# Side-chain changes in a minibinder against a protein adenylyltransferase

Target, a protein adenylyltransferase or one domain of it: MVKKELISRIVPYLERRGVKKISVFGAYARGEENPDSDMDILVEFSGRKSLLDLVKIERELSEFLGINVELLTEKAISPYLIDRIKKEAQLISV

Starting binder, 72 residues: PGPEELRHRAARAHTPDIIAFMQRIVRVNGGYMSRADIEAFVDDVVDQVYAQFEPDDAAYAERRIRGAFGFN

The two are predicted to dock like this:
């Protein structure tokens, strides 16, 4: 499970950028992360964001945390896969 | 270097991050994207690149992106 200290840094950062829902999946959600692990974050924006916006946010958040962050949106993922990711994800936004 | 020059360097330096992000989307979808879907995705990203980067930087990024996906 994602540590509260990380949640307190991630959530305000992304909410300022128009994110309304934030979930973590993958190794960090399973508690299996090591220092080189990517942090996989599923985000849902209130409005439209370009892919270039997402790349910028991802890089800036990675620099802020010192962790390699990988952002995804529901729009980028096939309907056949999104339900499995959401079932395993840890919702961290309120 | 000043903030503007750093932004110029970051524009070209963004190209690997853009490609990696795009490749991850294709990989995550696990074959649910057809070649036509990937081509449309590449075209859309290239349009965004030209809308946001100076022309020379955009041309560089387009060349690298299309090369990475085999659509040159």
């Amino acid at each position: 499970m994602v540590k509260k200290e990380l949640i307190s840094r991630i959530v305000p950062y992304l909410e300022r950028r128009g994110v309304k829902k934030i979930s973590v999946f993958g190794a960090y959600a399973r508690g299996e992360e090591n220092p080189d692990s990517d942090m996989d974050i599923l985000v849902e924006f209130s409005g439209r964001k370009s892919l270039l916006d997402l790349v910028k946010i991802e890089r800036e958040l990675s620099e802020f945390l010192g962790i390699n962050v990988e952002l995804l949106t529901e729009k980028a993922i096939s309907p056949y896969l999104i339900d499995r990711i959401k079932k395993e994800a840890q919702l961290i936004s309120v | 270097p000043g903030p503007e020059e750093l932004r110029h360097r970051a524009a070209r330096a963004h190209t690997p991050d853009i490609i990696a992000f795009m490749q991850r989307i294709v990989r995550v979808n696990g074959g649910y994207m057809s070649r036509a879907d990937i081509e449309a995705f590449v075209d859309d990203v290239v349009d965004q690149v030209y809308a946001q980067f100076e022309p020379d930087d955009a041309a560089y990024a387009e060349r690298r992106i299309r090369g990475a996906f085999g659509f040159n």

The target site combines a hydrophobic helical surface (Leu51, Leu52, Leu54, Val55), the neighbouring charges of Glu58 and Arg59, a strand from Glu70 to Leu72, and a mostly looped stretch from Ala76 to Leu81. The binder lays its first helix across this site, while its second helix meets target residues 50 to 52. Every structure and binding effect described here is predicted by computation, not measured. Each round mutates the running best and is compared with it.

## Round 1: V28N and F41M

With V28N in the first helix and F41M in the second, the binder comes out behind in the prediction. Asn28 still reaches the target's Leu72 and exchanges Ile77 for Leu81, but puts a polar amide where valine suited the hydrophobic surroundings. Met41 loses the phenylalanine's contact with target Leu51. Either change could be responsible, and the starting design remains the running best.

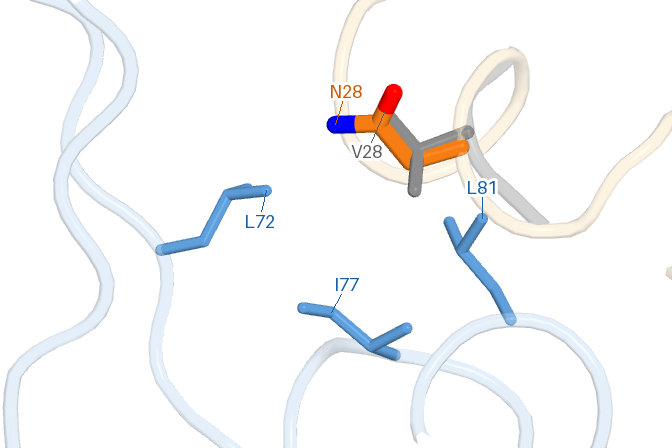
V28N beside target Leu72, Ile77 and Leu81, with the old side chain gray, the new one orange and target residues blue. Each close-up shows one of several predicted models, with close polar atoms joined by dashes; the text counts only contacts that most of the models share.

## Round 2: H14F

H14F, in the first helix, comes out ahead in the prediction. His14 lay against the target's Arg59 and hydrogen-bonded to it, whereas Phe14 rests on target Leu52, Val55 and Lys56. Covering this largely nonpolar surface appears to be worth more than the hydrogen bond. The mutant becomes the running best.

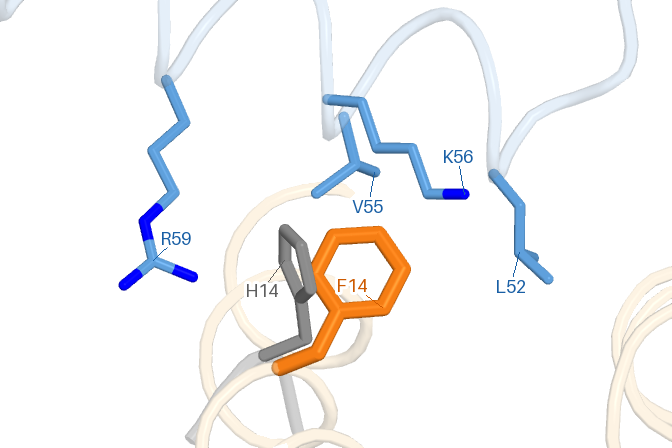
H14F with target Leu52, Val55, Lys56 and Arg59.

## Round 3: F21L

The prediction puts F21L behind the running best. From the middle of the first helix, Phe21 spans the target's Leu51, Leu54, Val55, Glu58 and Leu71. Leucine falls short of Glu58 and Leu71, and the binder's Met22 also loses target Leu51. Hydrophobicity alone seems insufficient without the ring's reach, and Phe21 stays.

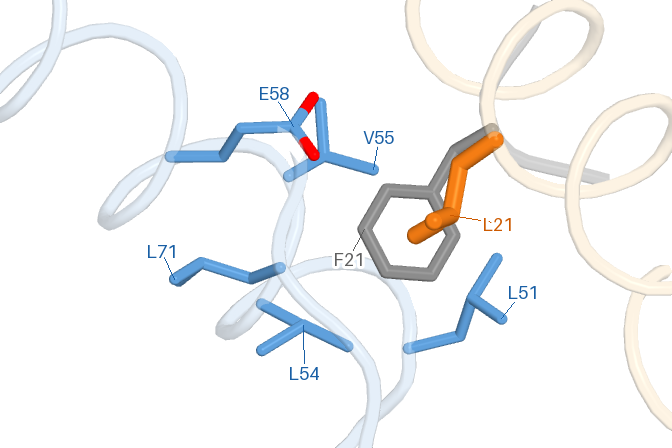
F21L among target Leu51, Leu54, Val55, Glu58 and Leu71.

## Round 4: Y50R

Y50R, in the second helix, comes out level in the prediction. Neither tyrosine nor arginine makes lasting contact with the target, which probably explains why so different a side chain is tolerated. The mutation is not carried forward.

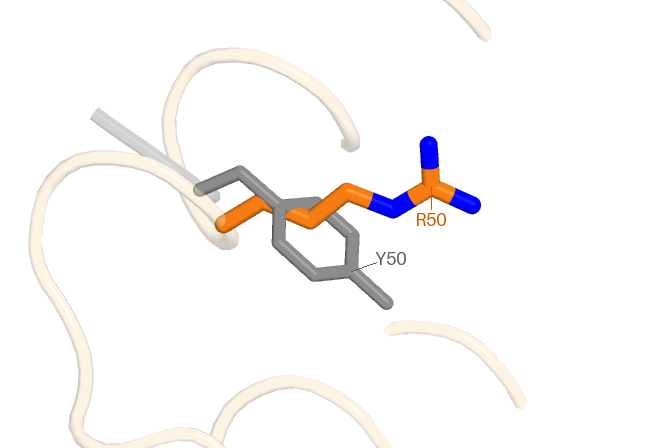
Y50R, with no target residue near enough to be drawn.

## Round 5: F14H and Q52R

Combining F14H with Q52R leaves the design behind in the prediction. The restored His14 only grazes the target's Arg59 and gives up the phenylalanine's hydrophobic contacts. In the second helix, Arg52 keeps the glutamine's hydrogen bond to target Ser50 and its contact with Leu52, adding a salt bridge to Asp53. Given round 2, losing Phe14 is the likely cost, and the new charge pair does not make up for it. Neither mutation is kept.

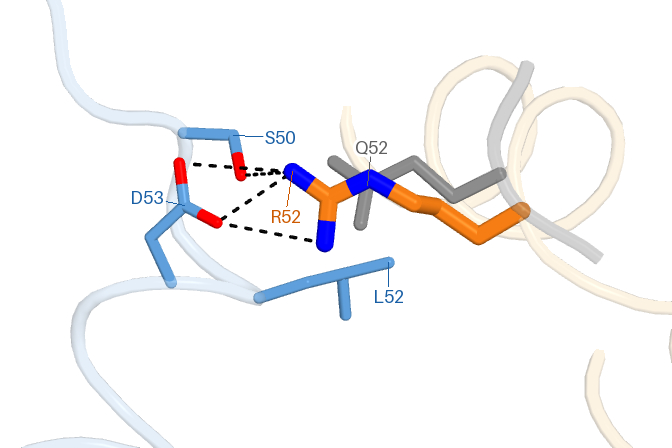
Q52R with target Ser50, Leu52 and Asp53.

## Round 6: Q52E

For Q52E, the prediction is essentially unchanged. Like glutamine, Glu52 hydrogen-bonds to the target's Ser50 and lies against Leu52, although it brings a negative charge close to target Asp53. Any repulsion seems minor, perhaps because water screens it. The running best keeps Gln52.

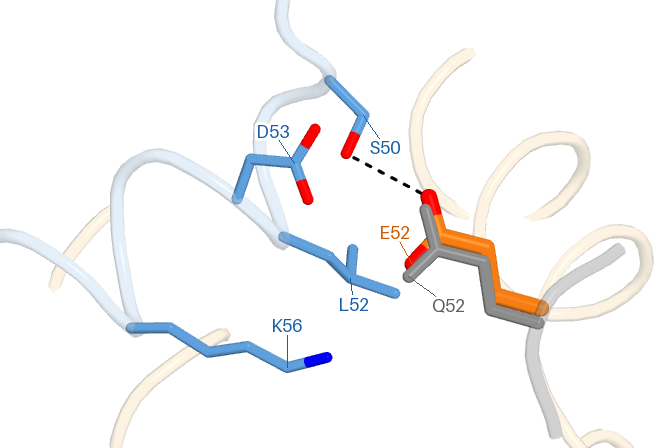
Q52E near target Ser50, Leu52, Asp53 and Lys56.

## Round 7: R24F and I25L

R24F and I25L, neighbours in the first helix, together come out far behind in the prediction. Arg24 formed salt bridges with the target's Glu58 and Glu70 and a hydrogen bond to the Leu71 backbone. Phe24 touches target Glu70 and Leu72 but can supply neither charge nor donor, although the binder's Arg27 now pairs with Glu70. Leu25 preserves the isoleucine's contact with target Ala76, so position 24 is the likelier, though unisolated, cause. Both are discarded.

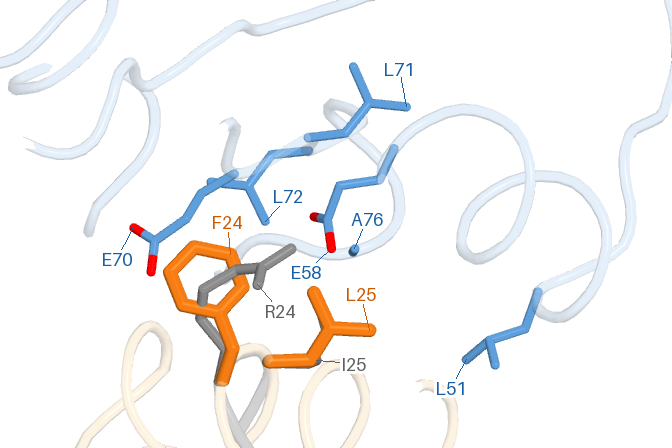
R24F and I25L with target Leu51, Glu58, Glu70, Leu71, Leu72 and Ala76.

## Round 8: Y32W and Q52I

The variant carrying Y32W and Q52I falls behind in the prediction. From the binder's loop, Tyr32 lay against the target's Ser78, Tyr80 and Leu81; the bulkier tryptophan misses Leu81. Ile52 still touches target Leu52 but cannot hydrogen-bond to Ser50. Both losses are plausible causes, and the running best stands.

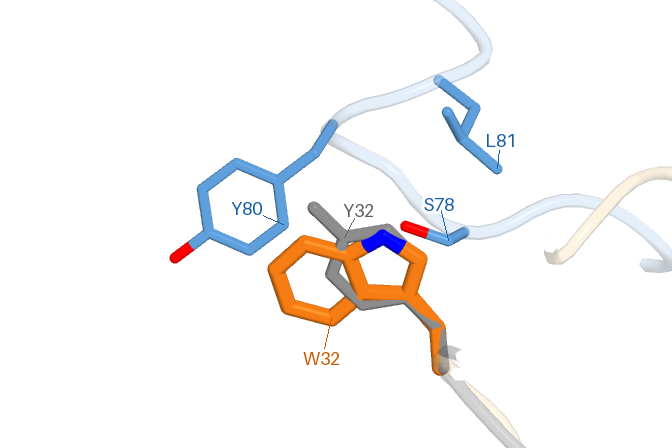
Y32W against target Ser78, Tyr80 and Leu81.

## Round 9: F21V and N29Y

F21V paired with N29Y ends up far behind in the prediction. Of the phenylalanine's partners on the target, the small Val21 retains only Val55. At the end of the first helix, Tyr29 gains contact with target Leu72, Ile77, Leu81 and Ile85 but forfeits the asparagine's hydrogen bonds to the Ala76 and Ser78 backbone. Shrinking position 21 probably hurts, as in round 3, while the tyrosine's own effect is unresolved. Neither is retained.

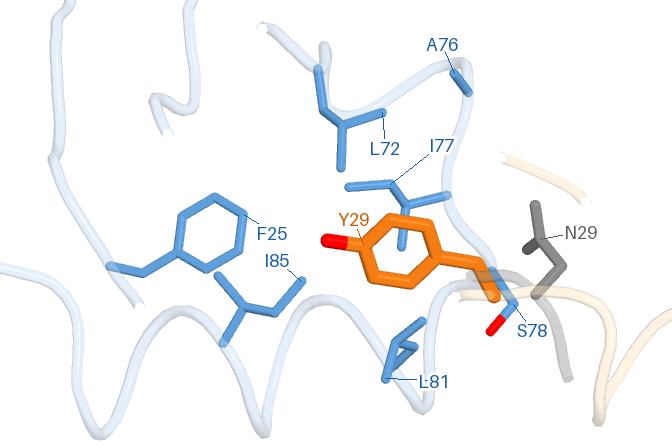
N29Y with target residues including Leu72, Ala76, Ile77, Ser78, Leu81 and Ile85.

## Round 10: F14Q and F21L

When F14Q accompanies F21L, the design comes out behind in the prediction. The polar Gln14 merely brushes the target's Leu52, Val55 and Lys56, which phenylalanine covered, and Leu21 again misses target Glu58 and Leu71. Since F21L was unfavourable alone, the glutamine's share is uncertain. Both phenylalanines stay.

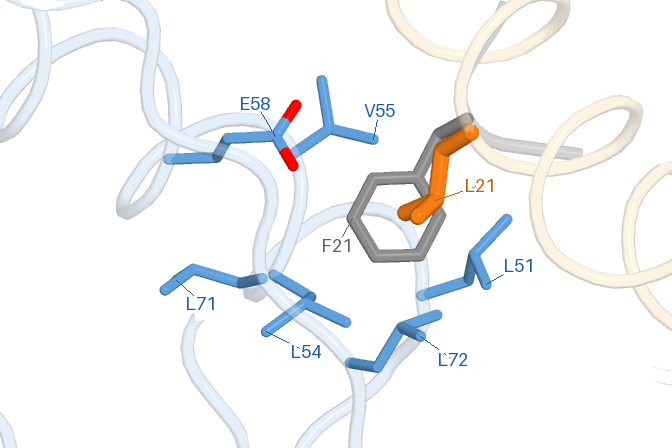
F21L with target Leu51, Leu54, Val55, Glu58, Leu71 and Leu72.

## Round 11: F21I and Y32P

The prediction places F21I with Y32P far behind. Like leucine, Ile21 reaches the target's Leu51, Leu54 and Val55 but not Glu58 or Leu71. Pro32 lets go of the target loop that tyrosine covered, and the binder's Met22 and Phe41 both lose target Leu51. Weakening separate parts of the interface at once may explain the size of the drop. The pair is dropped.

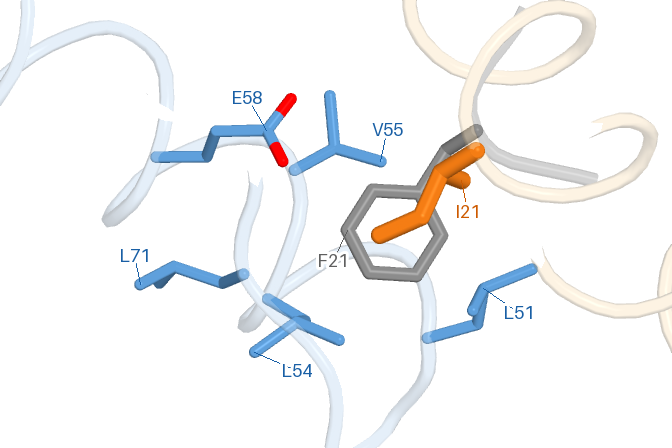
F21I among target Leu51, Leu54, Val55, Glu58 and Leu71.

## Round 12: F21H and M22I

F21H and M22I jointly come out behind in the prediction. His21 stays on the target's Leu51, Leu54 and Val55 and hydrogen-bonds to Glu58, but no longer reaches Leu71. Ile22 lacks the methionine's contact with target Leu51. A smaller, polar ring seems a poor substitute in this hydrophobic patch, though M22I may contribute. The running best is unchanged.

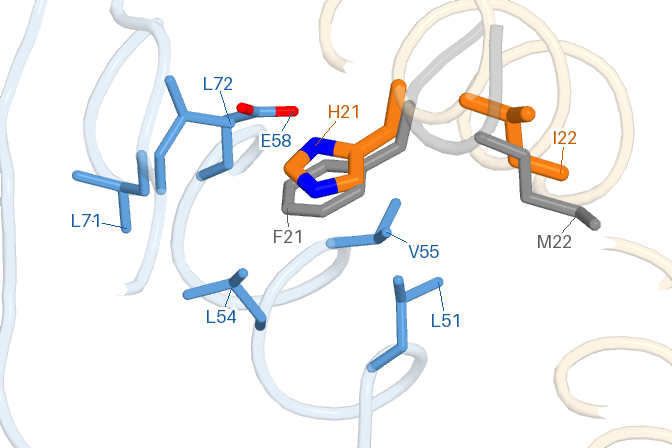
F21H and M22I with target Leu51, Leu54, Val55, Glu58, Leu71 and Leu72.

## Round 13: P16R and R24K

With P16R and R24K, both in the first helix, the binder comes out ahead in the prediction. Lys24 preserves the arginine's salt bridge to the target's Glu58 and hydrogen bond to the Leu71 backbone. It still touches Glu70, without the salt bridge, and now meets Leu72. Position 16 has no stable target contact before or after, though replacing proline could steady the helix. The contacts do not show which mutation helps, and both enter the running best.

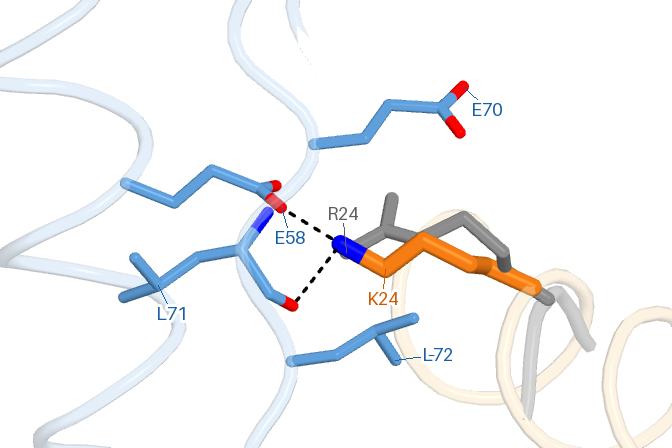
R24K with target Glu58, Glu70, Leu71 and Leu72.

## Round 14: N29Q

N29Q comes out neither ahead nor behind in the prediction. The longer amide keeps the hydrogen bond to the target's Ala76 backbone but loses that to Ser78. The binder's Val28 gains a backbone hydrogen bond to Ser78 and contact with Leu81, while its Tyr32 slips off target Tyr80 and Leu81. These shifts may roughly cancel, and Asn29 stays.

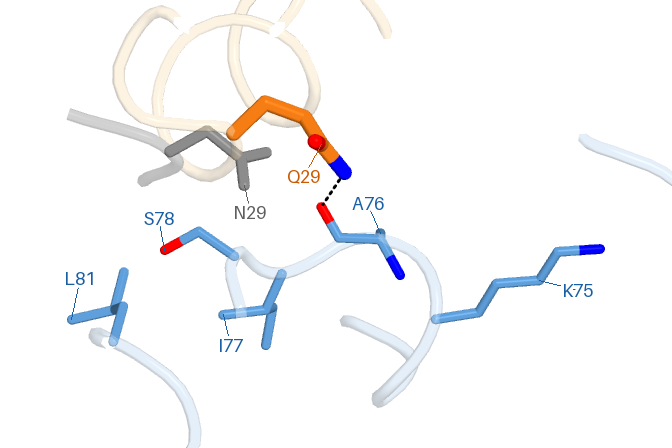
N29Q beside target Lys75, Ala76, Ile77, Ser78 and Leu81.

## Round 15: K24W and Y32M

Introducing K24W and Y32M puts the design far behind in the prediction. Trp24 lies on the target's Glu70 and Leu72 without the lysine's Glu58 salt bridge or Leu71 hydrogen bond, echoing round 7. Met32 loses target Tyr80 and only skims Ser78 and Leu81. Both changes plausibly contribute, and neither is kept.

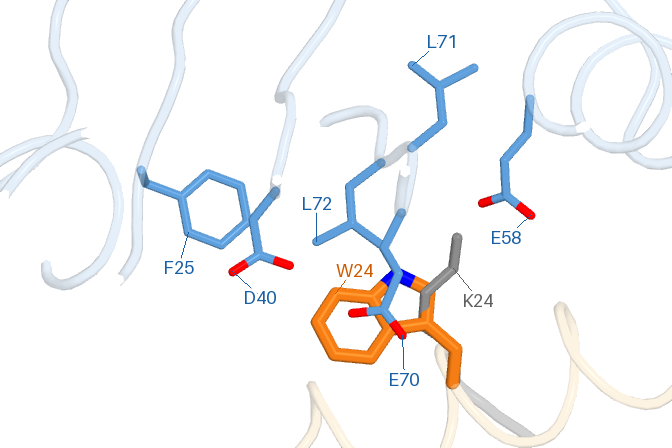
K24W with target residues including Glu58, Glu70, Leu71 and Leu72.

## Round 16: V45Y

V45Y, in the second helix, stays about level in the prediction. Tyrosine touches the target's Leu51 just as valine did. The binder's Gln48 gains contact with that leucine while its Phe21 and Phe41 lose theirs, so the extra bulk seems only to redistribute the packing. Val45 is retained.

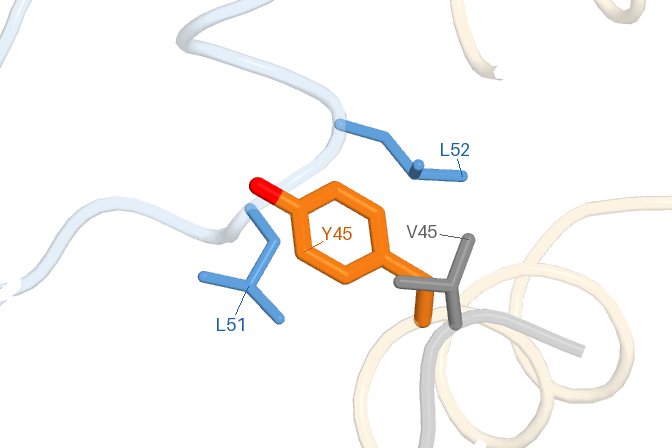
V45Y with target Leu51 and Leu52.

## The final design

The best design overall comes from round 13 and carries H14F, P16R and R24K. It comes out far ahead of the start in the prediction, with a confidently modelled interface.

Final sequence: PGPEELRHRAARAFTRDIIAFMQKIVRVNGGYMSRADIEAFVDDVVDQVYAQFEPDDAAYAERRIRGAFGFN

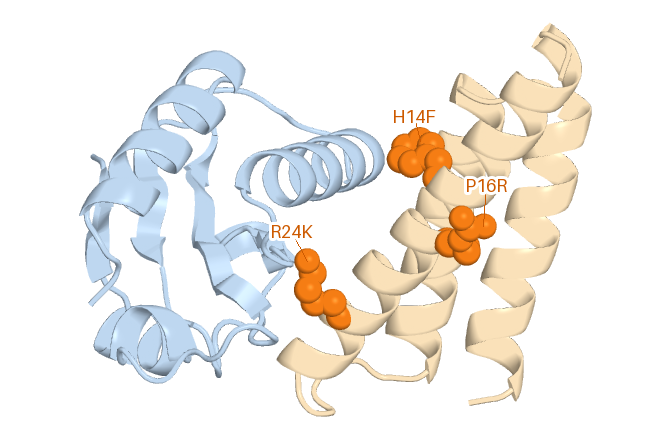
The whole final complex, with the target pale blue, the binder pale orange and side chains that differ from the start as orange spheres.

## What the target wants from a binder

The predictions favor phenylalanine at binder positions 14 and 21, the first covering target Leu52, Val55 and Lys56, the second stretching from Leu51 to Leu71. Each is supported by a single mutation, and every smaller or more polar replacement appears in a design that falls behind.

Evidence from paired mutations favors a positive hydrogen-bond donor at binder position 24, facing target Glu58 and the Leu71 backbone, and tyrosine at 32 against the target loop. Arg16 accompanies Lys24 in the best design, although its own contribution is unknown. An amide at binder position 29 suits the backbone around target Ala76, while the binder's Met22, Phe41 and Val45 surround target Leu51. Positions 45, 50 and 52 each tolerate a substitution without predicted gain.

The changes to avoid, on these predictions, are shrinking the binder's Phe21, making position 14 polar, putting an aromatic ring at 24, and loosening Tyr32's hold on the target loop.